Mutating a minibinder against an archaeal AMMECR1 domain-containing protein

The target was an AMMECR1 domain-containing protein from Archaea.

Target sequence: MRKTAACALRKYFRLSECPGTDDDLLQKLKAGVFVTIKENGDLRGCIGFVTPPTGFLQTVREAAVMAATEDPRFLPVTADDLERIELEITILGSPKPFGNRDATSLKSLEIGKHGLIVESPFGRGLLLPQVALEWGFGVEEFLEATCIKAGLKRDCWKDPGNKIFYFDALSF

Starting minibinder: QAYIVYYEFDGDILRMVIVIRRRGKKKKKKKKYRYVYYALTFRKDKNGDWWFISVTVVKVEDVEQ

Structure prediction before any mutation:
């Protein structure tokens, strides 16, 4: 997967053609994908798709180019930058609804394993599992942070009118 | 650095085990490698596509070089 993302960036900058080595199994897989780009350990871009627009490998390619060139927080990656960046691919499982918000149901959320999505008519937020690890969040703090990401109050997750989803994720 | 160990189809469920070599902490100039085995589950939709659903860690091996 990293080779696919790296090759997409080289093609975008017209440095090389990408070899068409598609595994038959990989062509039939679907997953959400986020590509994280770091330069010297620092975040340089992070863009992805919860609902993949295409097959898995193409979604990785599109997310890689978008993370490099369309993240408004950062200047676009240049051809000279390519040797200094590192890529991380995160695949996302299909989101599952999290309906019950009692203490027993909160125990089913696993810090470092699950990501969260909070959705309301007014906003939507998503946090990847590694965000909770980086900030040392417990489950309630992770829910609060995801609410803030959605542009909502930090206790929005207690409101049954807001939809909460969780998803498994794996980074490469 | 990620390898499929095996996979199997069971109707609309695809179970896949992969191993990823994770970088371990260096200790006394010896590199430690951590091999983490993940069980991934995919479900087939009506169009024949296999959607990633869940992943669990099923084995961890620490190896020194």
């Amino acid at each position: 997967m990293r080779k696919t993302a790296a090759c997409a960036l080289r093609k975008y900058f017209r440095l090389s053609e990408c070899p068409g080595t598609d595994d038959d199994l990989l062509q039939k897989l679907k997953a959400g994908v986020f590509v994280t780009i770091k330069e010297n350990g620092d975040l340089r871009g992070c863009i992805g798709f919860v609902t993949p627009p295409t097959g898995f490998l193409q979604t990785v390619r599109e997310a890689a180019v978008m993370a490099a060139t369309e993240d408004p927080r950062f200047l676009p990656v240049t051809a000279d930058d390519l040797e200094r960046i590192e890529l991380e691919i995160t695949i996302l499982g299909s989101p599952k609804p999290f309906g019950n918000r009692d203490a027993t149901s909160l125990k089913s959320l696993e810090i470092g394993k699950h990501g969260l999505i909070v959705e309301s008519p007014f906003g939507r937020g998503l946090l990847l599992p590694q965000v909770a690890l980086e900030w040392g969040f417990g489950v309630e703090e992770f829910l609060e942070a995801t609410c803030i990401k959605a542009g909502l109050k930090r206790d929005c997750w207690k409101d049954p009118g807001n939809k909460i989803f969780y998803f498994d994720a794996l980074s490469f | 650095q990620a390898y499929i160990v095996y996979y199997e189809f069971d109707g609309d469920i695809l179970r896949m085990v992969i191993v990823i070599r994770r970088r371990g902490k260096k200790k006394k100039k010896k590199k430690k490698y951590r091999y983490v085995y993940y069980a991934l589950t995919f479900r087939k939709d009506k169009n024949g596509d296999w959607w990633f659903i869940s992943v669990t860690v099923v084995k961890v091996e620490d190896v020194e070089q």

All structures and effects described here were computed predictions about the binding interface, not measurements.

1. The binder received I20F in strand 2 and V55Q in strand 4. I20 had packed against target L170 and F172, while V55 touched target L170 and hydrogen-bonded through its backbone to D168. The mutant was expected to reduce affinity, so the starting sequence remained the working design. F20 added target S171, and Q55 gained hydrogen bonds to target K113 and A169 but left L170. The polar gains may not have repaid the lost hydrophobic packing.

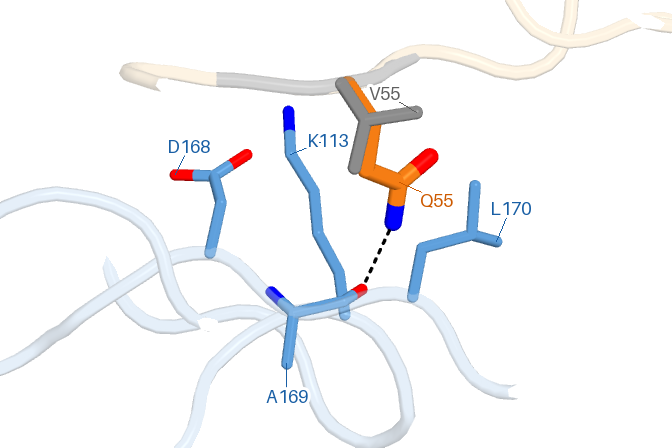
V55Q with target K113, D168, A169 and L170, showing the old side chain in gray, the new in orange and the target in blue. Here and below, any dashes link polar atoms that lie close in one sampled model; the text goes by what most predictions agree on, which may be fewer bonds.

2. W50Y and W51Y altered strand 4, where W50 had paired its backbone with target K28 and K30 and touched L29, and W51 lay against target K30 and P52. Affinity was expected to stay similar, and neither mutation was kept. Y50 lost target L29 but preserved the pairing, which uses no side-chain atoms; Y51 retained its contacts and added target S94.

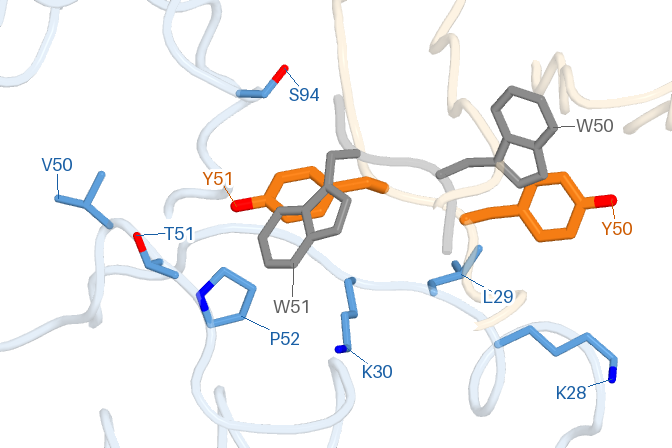
W50Y and W51Y with target K28, L29, K30, P52 and S94.

3. W50Y was next combined with F52I. Binder F52 had packed against target A31, I91, L92 and G93 and paired its backbone with K30 and S94. With little change predicted, the working design stood. The smaller I52 lost target I91, L92 and S94, but binder I53 took over the S94 pairing, perhaps compensating.

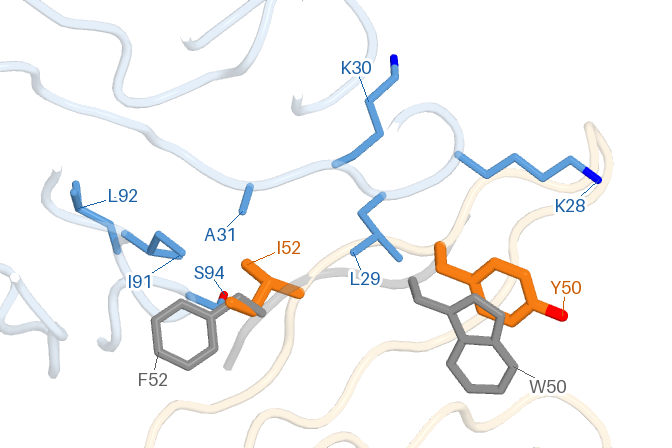
F52I and W50Y with target K28, L29, K30, A31, I91, L92 and S94.

4. Y7F removed a hydroxyl from a strand 1 residue resting on target L25, and F52Y added one to the ring beside target A31 and I91. The pair was expected to reduce affinity sharply and was discarded. Both rings kept their packing partners, but Y52 lost the target S94 pairing, and binder V55 left target D168 and L170. A hydroxyl in nonpolar surroundings may have displaced strand 4, although F52Y was not tested alone.

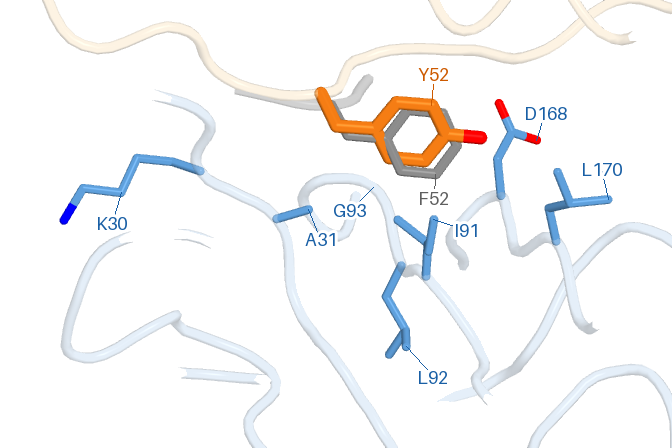
F52Y with target K30, A31, I91, L92, G93, D168 and L170.

5. W51V shrank the side chain lying on target K30 and P52, while Q65N changed the binder's last residue, which had no stable contact. The mutant was predicted to be neutral and was not kept. V51 only grazed the target, suggesting that the large ring was dispensable, though a new salt bridge between binder D49 and target K30 may have offset its loss.

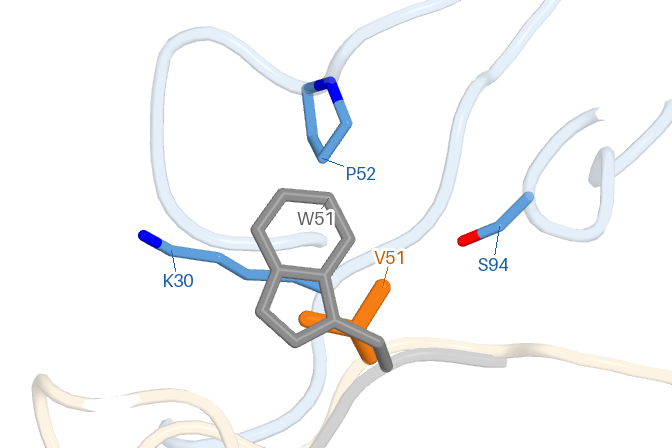
W51V with target K30, P52 and S94.

6. W51V returned with S54T, at a strand 4 serine that had only brushed target D168. This pair was expected neither to help nor to hurt, leaving the working design unchanged. T54 packed against target D168, and the salt bridge from binder D49 reappeared.

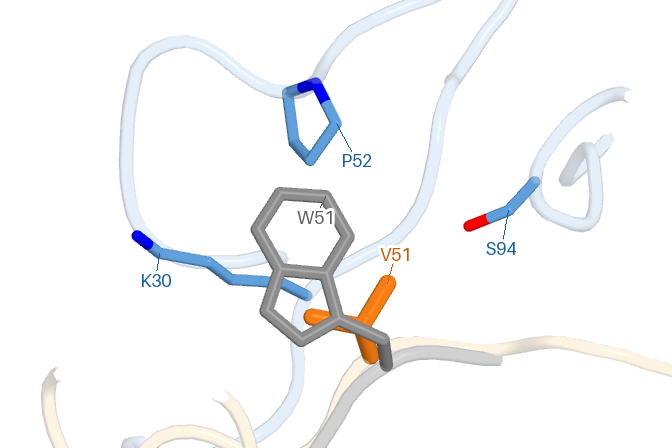
W51V beside target K30, P52 and S94.

7. Y7V replaced the ring on target L25, and I53V shortened a strand 4 residue in marginal contact with target G93, S94, K96 and D168. Predicted affinity hardly moved, and both were dropped. The contacts persisted, so a small hydrophobic group apparently sufficed against target L25.

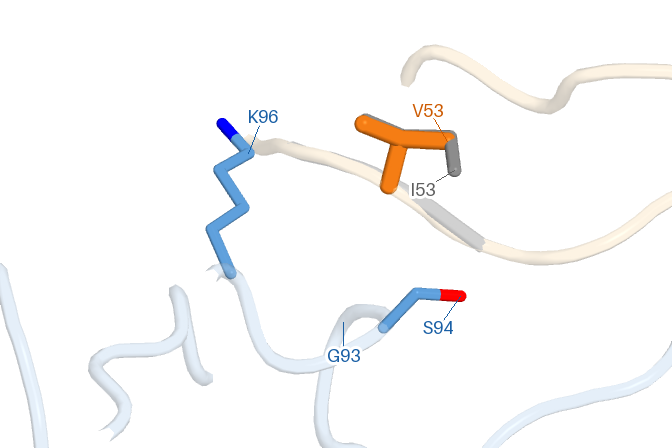
I53V with target G93, S94 and K96, the old binder overlaid on the new pose.

8. A2D changed an N-terminal loop residue touching target F172, and W50Y again replaced the tryptophan on target L29. Together they were expected to enhance affinity, and this mutant became the working design. D2 still touched target F172, while Y50 kept its backbone pairing without L29. These contacts did not explain the gain, and neither mutation was tested alone.

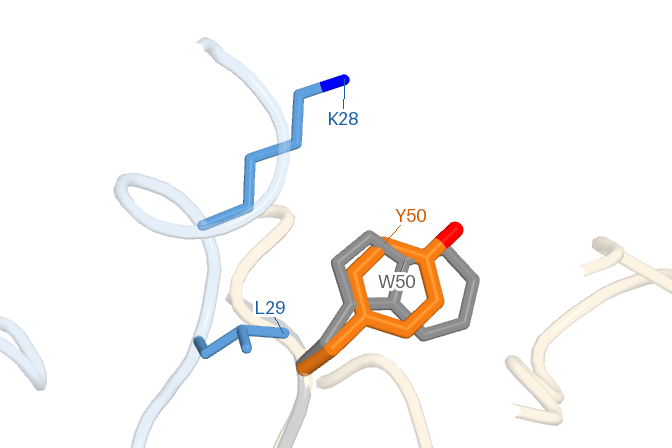
W50Y with target K28 and L29.

9. F9Y altered a strand 1 residue at the fringe of target L25, and R22Q replaced a strand 2 arginine hydrogen-bonded to the backbone of target S171. The mutant was expected to hurt binding and was set aside. Y9 remained peripheral and Q22 made no lasting contact, probably because glutamine lacked arginine's reach.

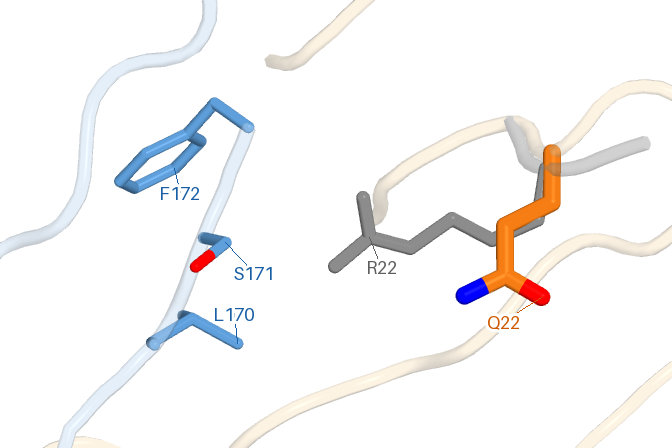
R22Q with target L170, S171 and F172.

10. M16V shortened a strand 2 side chain packed on target L25, and Y50Q changed the residue paired with target K28 and K30. Affinity was expected to fall, so neither was adopted. Q50 kept the pairing and touched target L29, whereas V16 lost L25, making the shortened side chain the likelier cause.

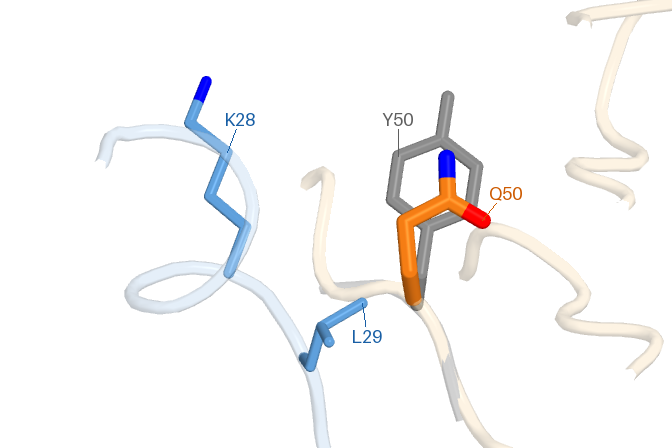
Y50Q with target K28 and L29.

11. D49K reversed a strand 4 charge lying against target K30, and S54T replaced the serine skimming target K96 and D168. No real difference was predicted, and the working design stayed. K49 hydrogen-bonded to the backbone of target Q27 and packed on K28 and K30, while T54 met target D168. Position 49 evidently did not require a negative charge.

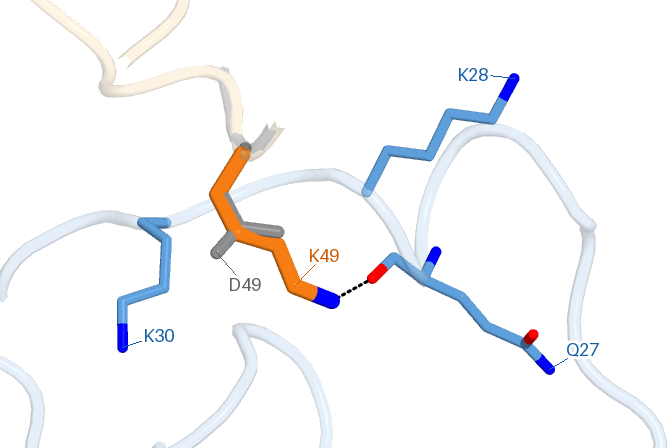
D49K with target Q27, K28 and K30.

12. I4V trimmed a strand 1 residue that grazed target L25, and L40F enlarged a strand 3 residue packed on target L170. These mutations were expected to reduce affinity and were not retained. V4 lost contact. F40 added target I91, but binder D2 and I18 left target F172, and binder I20 left target L170, suggesting that the ring crowded its neighbors away.

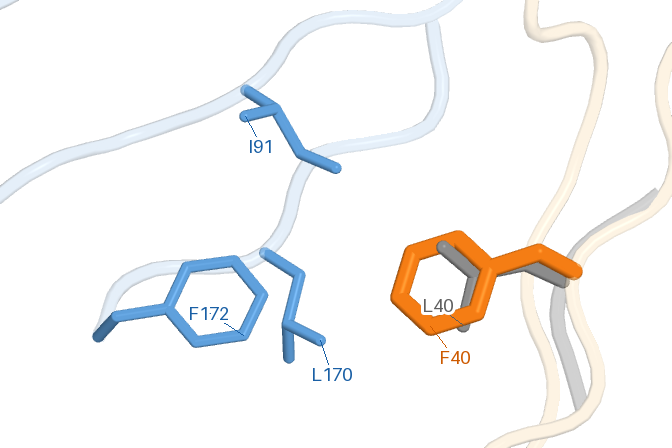
L40F with target I91, L170 and F172.

13. Y50F and T56V each removed a hydroxyl from strand 4, where Y50 paired with target K28 and K30 and T56 lightly touched target K113. The expected effect was negligible, and neither was carried forward. Their contacts were unchanged, so both hydroxyls appeared unnecessary.

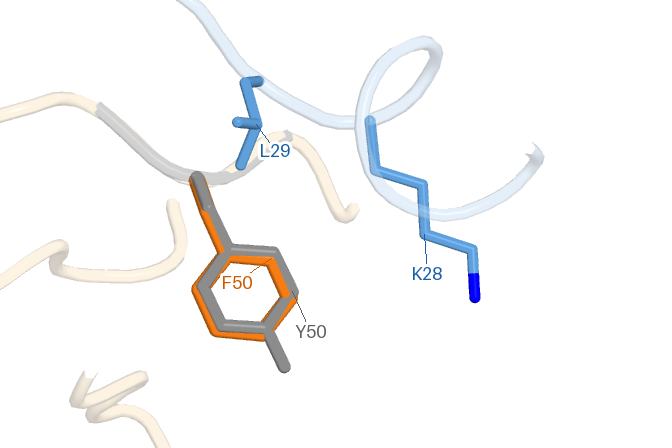
Y50F with target K28 and L29.

14. Q1H changed the binder's first residue, which brushed target R2, and R22Y replaced the arginine bonded to target S171. Expected to hurt binding, the mutant was dropped. H1 made no stable contact, and Y22 only skimmed target S171. As with R22Q, losing the hydrogen bond was a plausible cause.

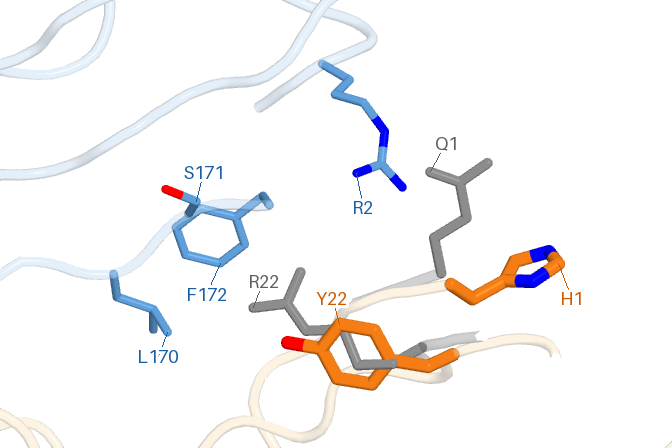
R22Y and Q1H with target R2, L170, S171 and F172.

15. D2L changed the loop residue on target F172, and L40G removed the side chain on target L170. Lower affinity was expected, and the working design was retained. L2 still touched target F172, but G40 made no lasting contact; binder I18 shifted from target F172 to L170, and binder V55 lost L170. Glycine probably left a gap and weakened the strand.

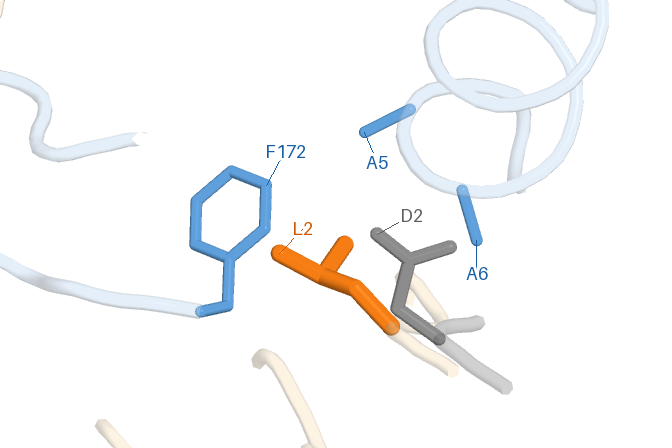
D2L with target A5, A6 and F172, the old binder overlaid on the new pose.

16. Y7T replaced the tyrosine on target L25, and F42R replaced a strand 3 phenylalanine on target L29. This combination was expected to hurt greatly and was discarded. No reliable pose emerged, so new contacts could not be assigned. Polar groups facing these leucines were plausibly costly, particularly a charged arginine near target K30.

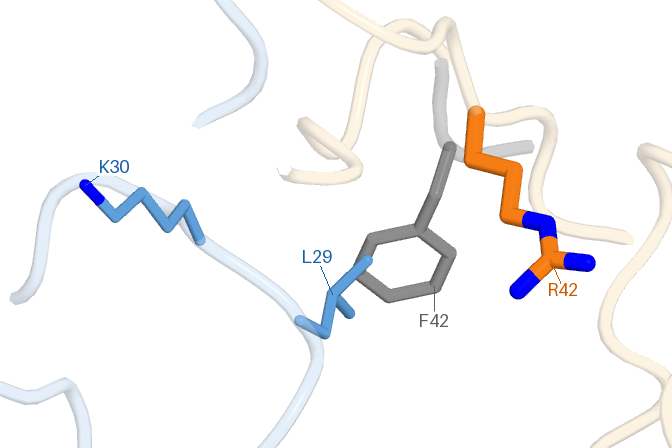
F42R with target L29 and K30.

17. D2P and D49W replaced the aspartates touching target F172 and K30, respectively. The mutant was expected to enhance affinity and became the working design. P2 kept its contact, although binder I18 lost target F172, and W49 spread across target K28, L29, K30 and G55. The broad indole probably buried more surface, including the lysines' nonpolar stems, but proline may also have contributed by stiffening the loop.

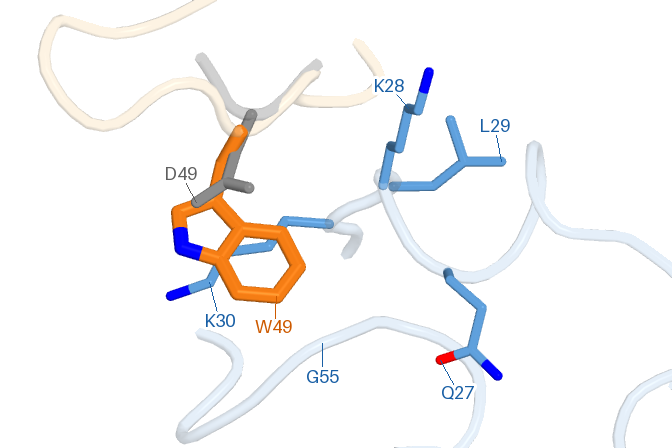
D49W with target Q27, K28, L29, K30 and G55.

18. W49Y reduced the ring covering target K28, L29, K30 and G55, and I53Q made a marginal contact near target S94 polar. Affinity was expected to be about the same, and neither mutation was kept. Y49 retained only the lysines and binder L14 left target L25, but Q53 hydrogen-bonded to target S94, possibly balancing those losses.

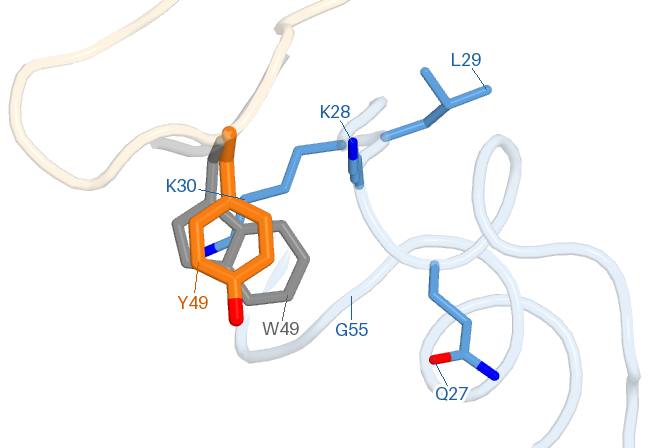
W49Y with target Q27, K28, L29, K30 and G55.

The best design overall was mutant 17, which differed from the start by A2P, D49W and W50Y. It had a confidently modelled interface and was expected to bind more tightly than the starting minibinder.

Final sequence: QPYIVYYEFDGDILRMVIVIRRRGKKKKKKKKYRYVYYALTFRKDKNGWYWFISVTVVKVEDVEQ

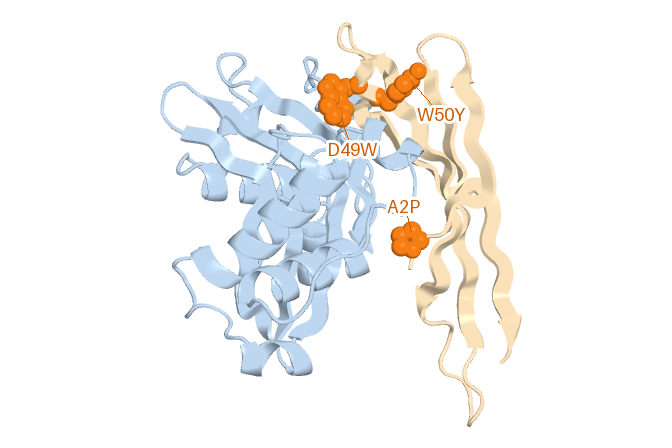
The final complex, with the target in pale blue, the binder in pale orange and side chains differing from the start as orange spheres.

The predictions favored a binder whose strand 4 paired its backbone with target K28, K30, S94 and D168, through positions 50, 52 and 55. Around this strand they favored hydrophobic side chains: binder Y7 and M16 on target L25, F42 on target L29, F52 against target A31 and I91, and I20, Y38, L40 and V55 on target L170. The best design also placed proline at position 2 against target F172, a broad aromatic at 49 over the target's lysines, and arginine at 22 to reach the backbone of target S171. Binder positions 50, 51, 53, 54 and 56 appeared comparatively tolerant.

Since mutations came in pairs, individual blame remained an inference. The predictions nevertheless argued against shortening binder M16, replacing R22, putting phenylalanine or glycine at 40, adding a hydroxyl at 52, or turning polar side chains toward the target's leucines from positions 7, 42 and 55.